Side-chain edits in a minibinder for a Noviherbaspirillum transcriptional regulator

The target is a transcriptional regulator from Noviherbaspirillum, possibly a single domain of it.

Target sequence: MSPNALTDDLRRLIFAIPSIPHLEALLLMRREPQDWEAPRLAQRLYLPTERAAHILADLLAAQLCSPVEDAAGAYRYAPAPETEALVESLQRYYSSHLIEVTNMIHTNSRPHSRIREFADAFKWRKRKP

Starting binder sequence: MSRAEREFEEIVREVRRFAEESGSEEAEALLRLIEDVLFAAAGGLLSERGARIGKNVSQYFADNIEDEKFLDLFRIFLIRLRRLAEEERRRQ

A model of the two together, with the target as the first chain:
Amino acid sequence: MSPNALTDDLRRLIFAIPSIPHLEALLLMRREPQDWEAPRLAQRLYLPTERAAHILADLLAAQLCSPVEDAAGAYRYAPAPETEALVESLQRYYSSHLIEVTNMIHTNSRPHSRIREFADAFKWRKRKP
Amino acid sequence: MSRAEREFEEIVREVRRFAEESGSEEAEALLRLIEDVLFAAAGGLLSERGARIGKNVSQYFADNIEDEKFLDLFRIFLIRLRRLAEEERRRQ
Repeated sequence: MSPNALTDDLRRLIFAIPSIPHLEALLLMRREPQDWEAPRLAQRLYLPTERAAHILADLLAAQLCSPVEDAAGAYRYAPAPETEALVESLQRYYSSHLIEVTNMIHTNSRPHSRIREFADAFKWRKRKP
Repeated sequence: MSRAEREFEEIVREVRRFAEESGSEEAEALLRLIEDVLFAAAGGLLSERGARIGKNVSQYFADNIEDEKFLDLFRIFLIRLRRLAEEERRRQ
């Protein structure tokens, strides 16, 4: 079988990812399920804690994680099933196309305005006719 | 041993290209660090080197590199290194 193909849905998602740290955070939280807080995520991603907190907020806005009840500031990976399938495709493609994915994200990175597009990329199948 | 070297070969090529184009001392230091890690992996010292790199070096590069592409490549390298080091430790 051919290795992972870059479908239109996957390409659109990759171009919508705000930064490499967002991608790495998402996949880390998927690979290591636990109640993530910004300081621990920052340590794992080699980032300042403030940047990790912003990433967690963006993942929450994209409905990729959920707040942990009774633990303020903690989040866990929690996508809907169809979103999980897309995240799995992303992980597989990234693992075999590291530089290509990195370049795609760097080409479209803008510090200010990508969060809505990122959230919407996971709602592709819900689009109105 | 050489598996770690093959896994990071693309990163090394990309960092070398950036270093040559920019002339940045920081990009050259990153390249030397990556090459040191590949050498340590061949010698079975990956877990030890990974811990030292992650603490001391990430702060230095975050303070001294302005090129977001270099920082992201370095970050990816460190994340992968930590994972490989943990896997190596569990197998010993």

Every structure and outcome here is a computed prediction, untested by experiment.

The first candidate makes the edits I76M, L78Q and I79V in the binder's last helix. Ile76 rests on the target's Ile20 and Leu98, Leu78 on Tyr46, and Ile79 on Glu24, Leu45 and Tyr46. It scores far below the starting design. The pose shifts and the shorter valine misses Glu24, suggesting that this nonpolar face depends on a close fit.

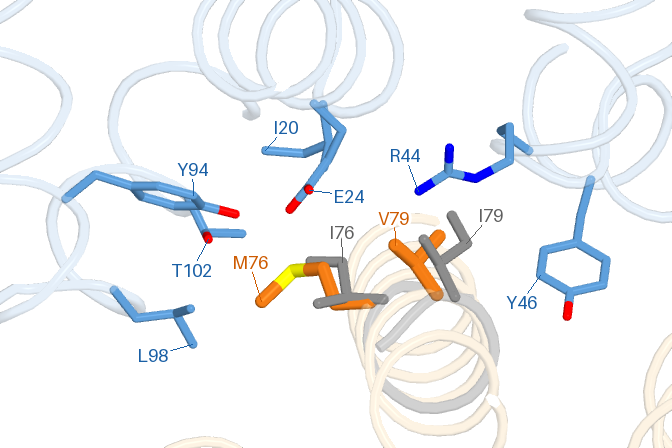
I76M and I79V near target Ile20, Glu24, Tyr46 and Leu98, with old side chains gray, new ones orange and target residues blue. Each close-up shows one of several predicted models, with close polar atoms joined by dashes; the discussion ignores those that don't recur across predictions.

K69W, R75K and R82M come next. Binder Lys69 touches the target's His106, Arg75 hydrogen-bonds to the Tyr46 backbone, and Arg82 lies against the like-charged Arg44. The predicted effect is strongly negative. The model cannot place this binder reliably, leaving no contacts to interpret.

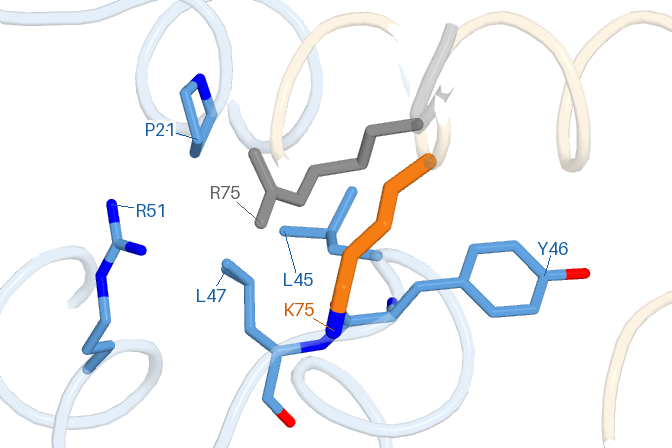
R75K beside target Tyr46, Leu47 and Arg51.

G54A, S58G and R75T alter binder residues around the target's Tyr46: Gly54 grazes it, Ser58 leans on it, and Arg75 bonds to its backbone. This candidate is much less likely to bind, by the model. No dependable pose emerges, perhaps because the smaller residues at 58 and 75 give Tyr46 too little support.

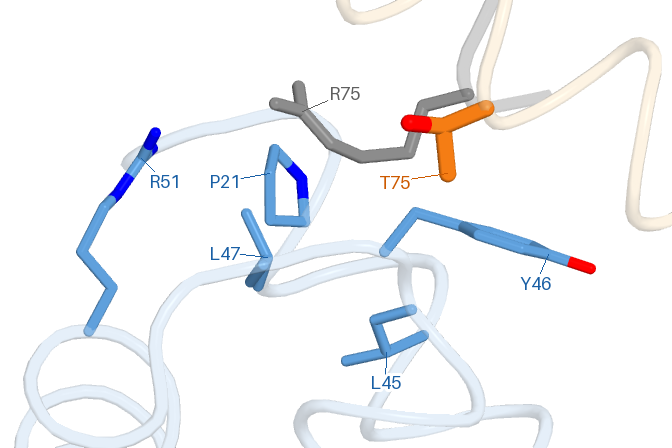
R75T near target Leu45, Tyr46 and Leu47.

D72N, R75Q and I79Y change Asp72, which hydrogen-bonds to the target's His106, along with Arg75 and Ile79 beside the Tyr46 loop. The binder is predicted to bind far worse, again without a trustworthy pose. Replacing Arg75 is common to all the unplaced candidates, so its long reach may matter, though it never changes alone.

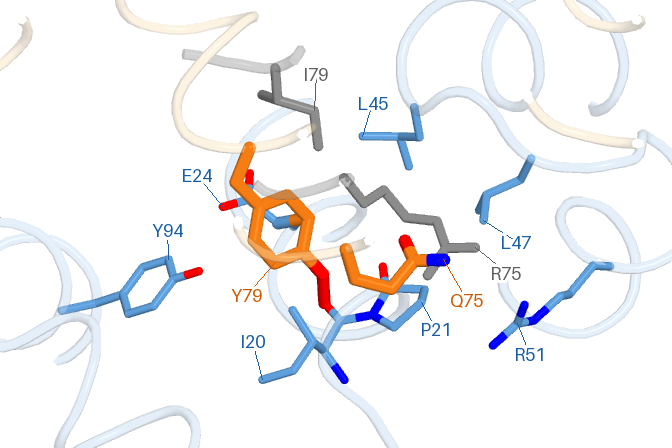
R75Q and I79Y among target Glu24, Leu45 and Leu47.

D72S, I79L and R83Y revisit Asp72 by the target's His106 and Ile79 by Leu45, and replace an arginine close to the target's Arg31. The modelled interface deteriorates sharply. Serine and leucine keep their predecessors' partners, but Tyr83 finds no steady one and the pose moves. Isoleucine's particular shape may count at 79.

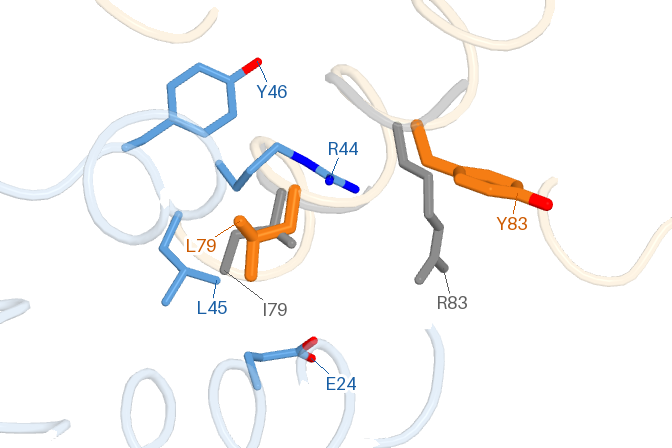
I79L and R83Y with target Glu24, Leu45 and Tyr46.

In K69Y, L78M and R83E, the outgoing lysine touches the target's His106, the leucine covers Tyr46, and the arginine faces Arg31. The predicted effect is positive, and all three edits enter the current lead. Tyr69 spreads over target Thr102, Asn103 and His106 and hydrogen-bonds to Asn103. Met78 stays on Tyr46, while Glu83 forms a salt bridge with Arg31. Broader packing and attraction in place of repulsion probably both contribute.

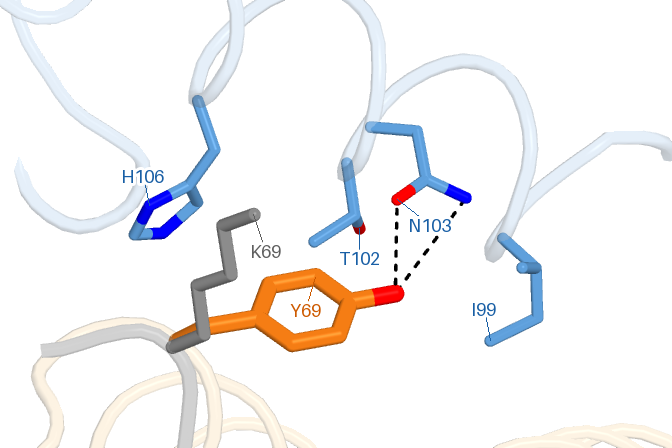
K69Y against target Thr102, Asn103 and His106.

K55R and Q59R change binder positions with little or no target contact, while I76S replaces the isoleucine on the target's Ile20 and Leu98. The candidate scores below the current lead. Neither arginine engages, and Ser76 hydrogen-bonds to target Glu24, apparently a poor exchange for nonpolar packing.

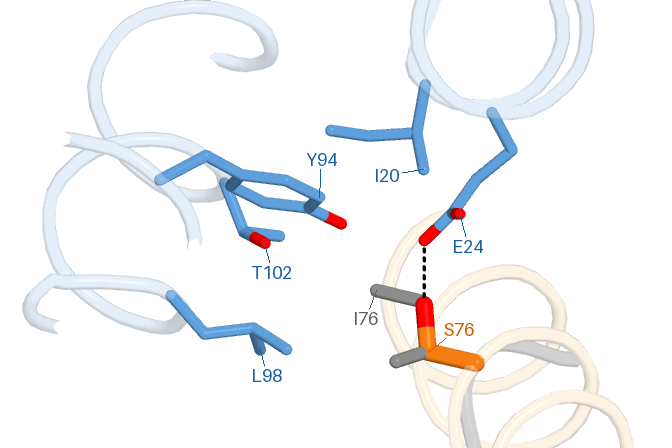
I76S between target Ile20, Glu24 and Leu98.

G54R and L73I involve a loop glycine with no steady contact and a leucine that only brushes the target's Ile99 and Thr102. Predicted binding is far worse. The new residues make essentially the same contacts, so despite some rearrangement elsewhere the size of the drop is unexplained.

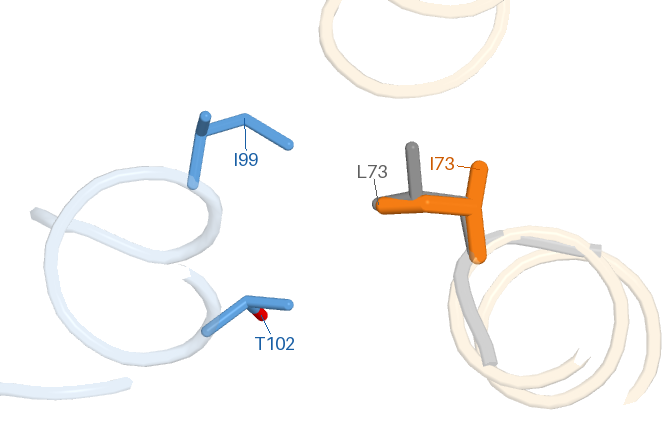
L73I near target Ile99 and Thr102.

E10N, at a first-helix glutamate skimming the target's Leu98 and Ile99, accompanies I76S, at the isoleucine on Ile20 and Leu98. The modelled interface deteriorates. Asn10 just reaches target Ser95, and Ser76 bonds to Glu24 and Tyr94, but these polar links again seem not to replace the lost packing.

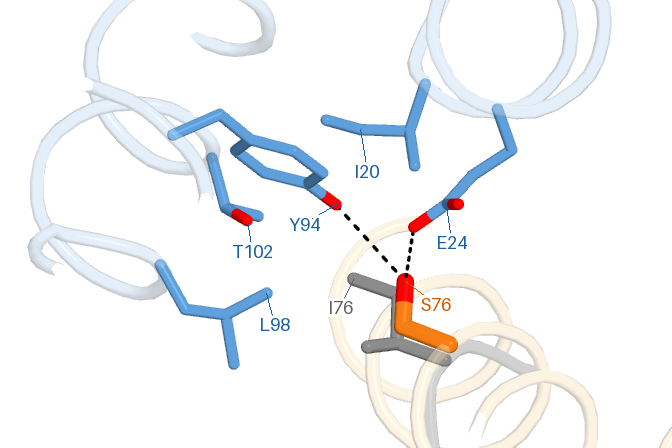
I76S with target Ile20, Glu24, Tyr94 and Leu98.

E14D shortens a glutamate resting on the target's Ile99, and E83F replaces the one paired with Arg31. The result scores far below the current lead. Asp14 still meets Ile99, while Phe83 lies on target Leu28 and Arg31 without a salt bridge. That site seems to favor charge over bulk.

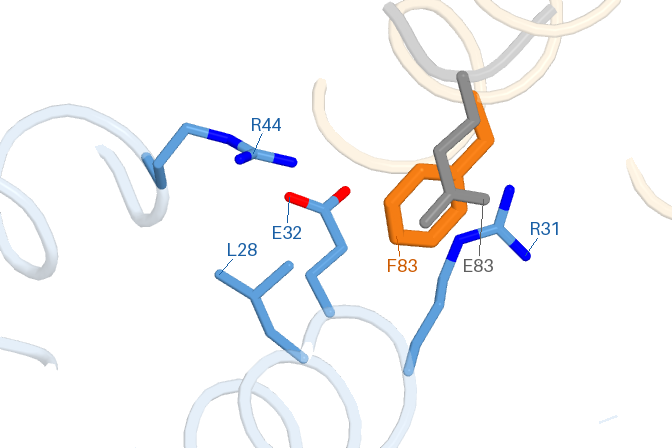
E83F beside target Leu28 and Arg31.

The next candidate combines I76S, at the contact with the target's Ile20 and Leu98, with R82D, at the arginine pressed against Arg44. It is less likely to bind, by the model. Asp82 hydrogen-bonds to target Tyr46, but Ser76 again trades packing for a bond to Glu24. The recurring serine is the likelier liability.

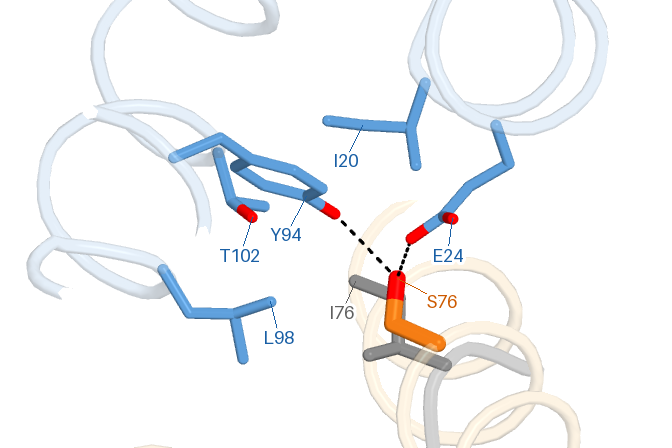
I76S near target Ile20, Glu24 and Leu98.

S47A, at a binder serine with no steady target contact, is paired with R82D, at the arginine beside the target's Arg44. This candidate is predicted to bind better and becomes the current lead with both edits. Asp82 touches and hydrogen-bonds to Tyr46, and binder Arg6 and Glu7 now bond to target Ser95. Since Ala47 makes no contact, relieving the repulsion at 82 is the more plausible cause, although the edits are not separated.

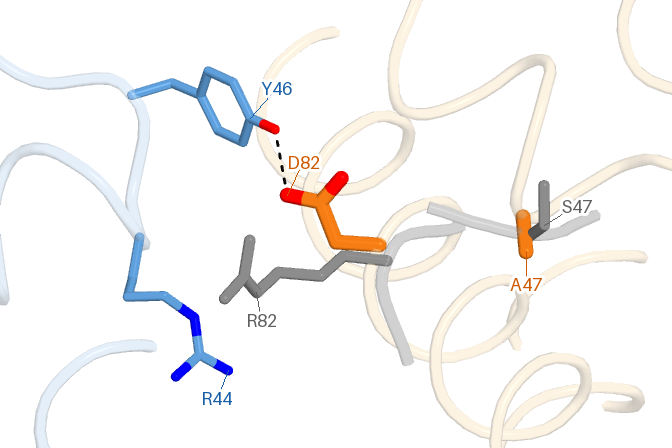
R82D and S47A, with target Arg44 and Tyr46.

R6Q and E7F replace those partners of the target's Ser95, and I11L changes a residue barely reaching Leu98 and Ile99. The predicted effect is negative. Gln6 loses contact, while Phe7 and Leu11 settle on Leu98. The added packing appears to be worth less than the hydrogen bonds.

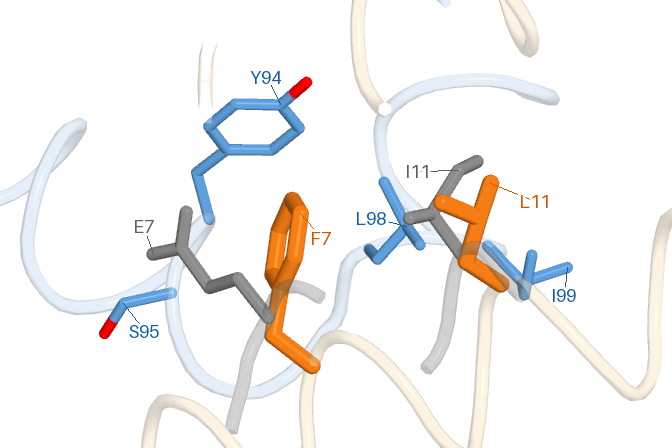
E7F and I11L near target Ser95 and Leu98.

E28L and G54R alter two binder residues without steady target contacts. The candidate scores about level with the current lead, which is retained. Leu28 stays clear and Arg54 rests on the target's Tyr46. Arginine is tolerated here, casting suspicion on L73I in the earlier pairing, though the surrounding sequence differs.

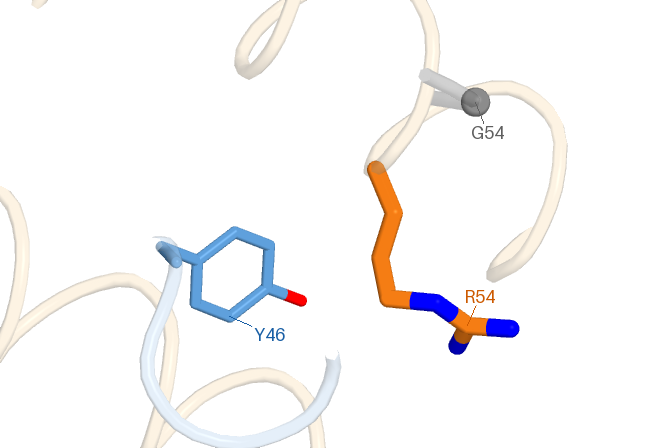
G54R next to target Tyr46.

E10S, Y69F and D82E affect a glutamate now lying on the target's Leu98 and Ile99, the tyrosine bonded to Asn103, and the aspartate on Tyr46. The binder is predicted to bind worse. Ser10 bonds to the target's Ser95 backbone as Arg6 and Glu7 release that residue. Phe69 has no hydroxyl for Asn103, and Glu82 keeps the bond to Tyr46 without the packing. Any of these losses could contribute.

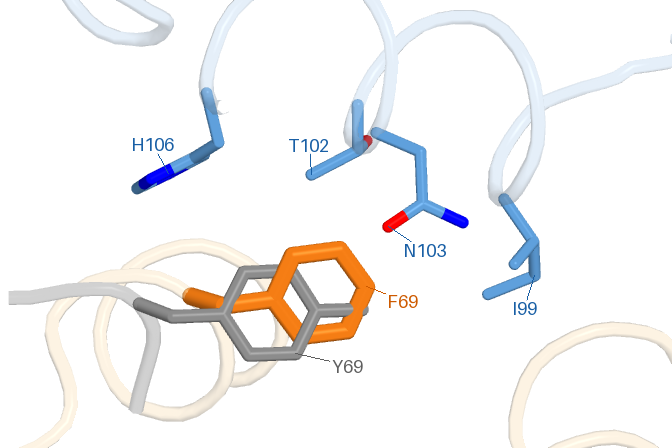
Y69F against target Thr102, Asn103 and His106.

R3L, E10F and E83N replace an arginine near the target's Arg31, the glutamate on Leu98 and Ile99, and Arg31's salt-bridge partner. The predicted effect is large and negative. All three new side chains merely graze the target, and the Ser95 bonds disappear. As with E83F, losing the negative charge at 83 is a likely factor.

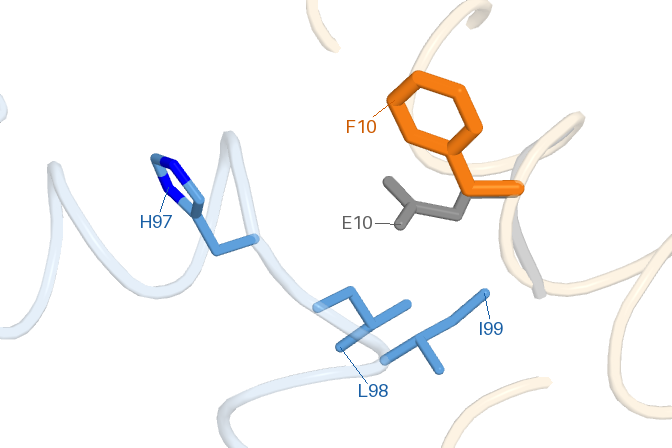
E10F near target Leu98 and Ile99.

Y60F changes a binder tyrosine without steady contact, while Y69F and D82R change the hydrogen-bond partners of the target's Asn103 and Tyr46. The modelled interface deteriorates greatly. Phe60 remains unengaged, Phe69 packs without bonding, and Arg82 again crowds target Arg44. The restored repulsion may explain why this falls further than the previous Y69F candidate.

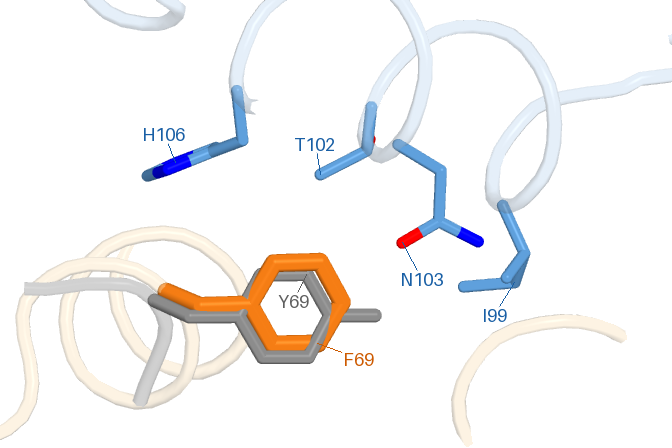
Y69F with target Asn103 and His106.

R3K alters the arginine near the target's Arg31, and I79T the isoleucine on Glu24, Leu45 and Tyr46. The candidate is less likely to bind, by the model. Lys3 touches target Ser95, whose bonds to Arg6 and Glu7 vanish, and Thr79 bonds to the Arg44 backbone. The small polar threonine probably leaves isoleucine's space underfilled.

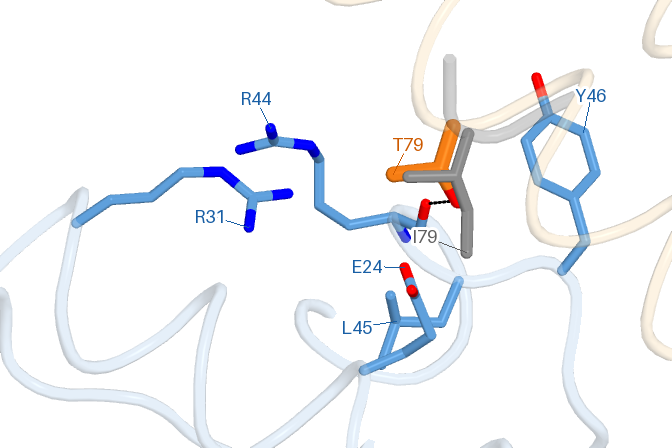
I79T among target Glu24, Arg44, Leu45 and Tyr46.

E14R and S58W enlarge the binder residues touching the target's Ile99 and Tyr46, respectively. This scores below the current lead. Both keep their partners, but the pose shifts and the Ser95 bonds break, perhaps to accommodate the extra bulk.

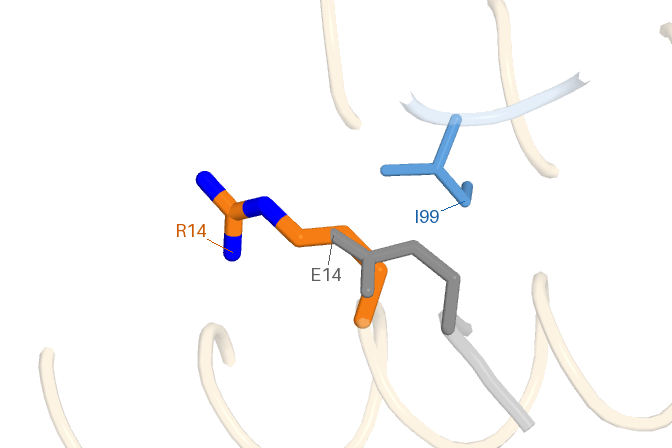
E14R beside target Ile99.

The best design overall carries S47A, K69Y, L78M, R82D and R83E. It scores far above the start, with a confidently predicted interface.

Final binder sequence: MSRAEREFEEIVREVRRFAEESGSEEAEALLRLIEDVLFAAAGGLLAERGARIGKNVSQYFADNIEDEYFLDLFRIFMIRLDELAEEERRRQ

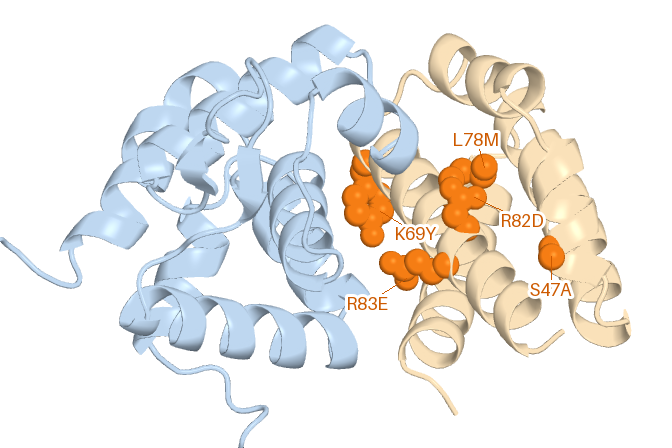
The final complex, with the target pale blue, the binder pale orange and side chains that differ from the start as orange spheres.

The predictions favor a binder whose last helix carries a nonpolar center flanked by matched polar groups. Isoleucine at 76 covers the target's Ile20 and Leu98, isoleucine at 79 covers Leu45 and Tyr46, and methionine at 78 and a small serine at 58 also meet Tyr46. Tyrosine at 69 offers a ring to His106 and a hydroxyl to Asn103. Arg75 reaches the target's Tyr46 backbone, and Arg80 pairs with Glu24. Near the target's Arg44 and Arg31, acids are favored: aspartate at 82, bonding to Tyr46, and glutamate at 83, pairing with Arg31. On the binder's first helix, Arg6 and Glu7 bond to Ser95, while glutamates at 10 and 14 lie on Ile99.

Although the edits always come in groups, the predictions argue against small polar residues at 76 or 79, arginine at 82, anything tried at 83 other than glutamate, replacing Arg75, and dropping the hydroxyl at 69. In these models, a new hydrogen bond does not make up for lost nonpolar packing at the center.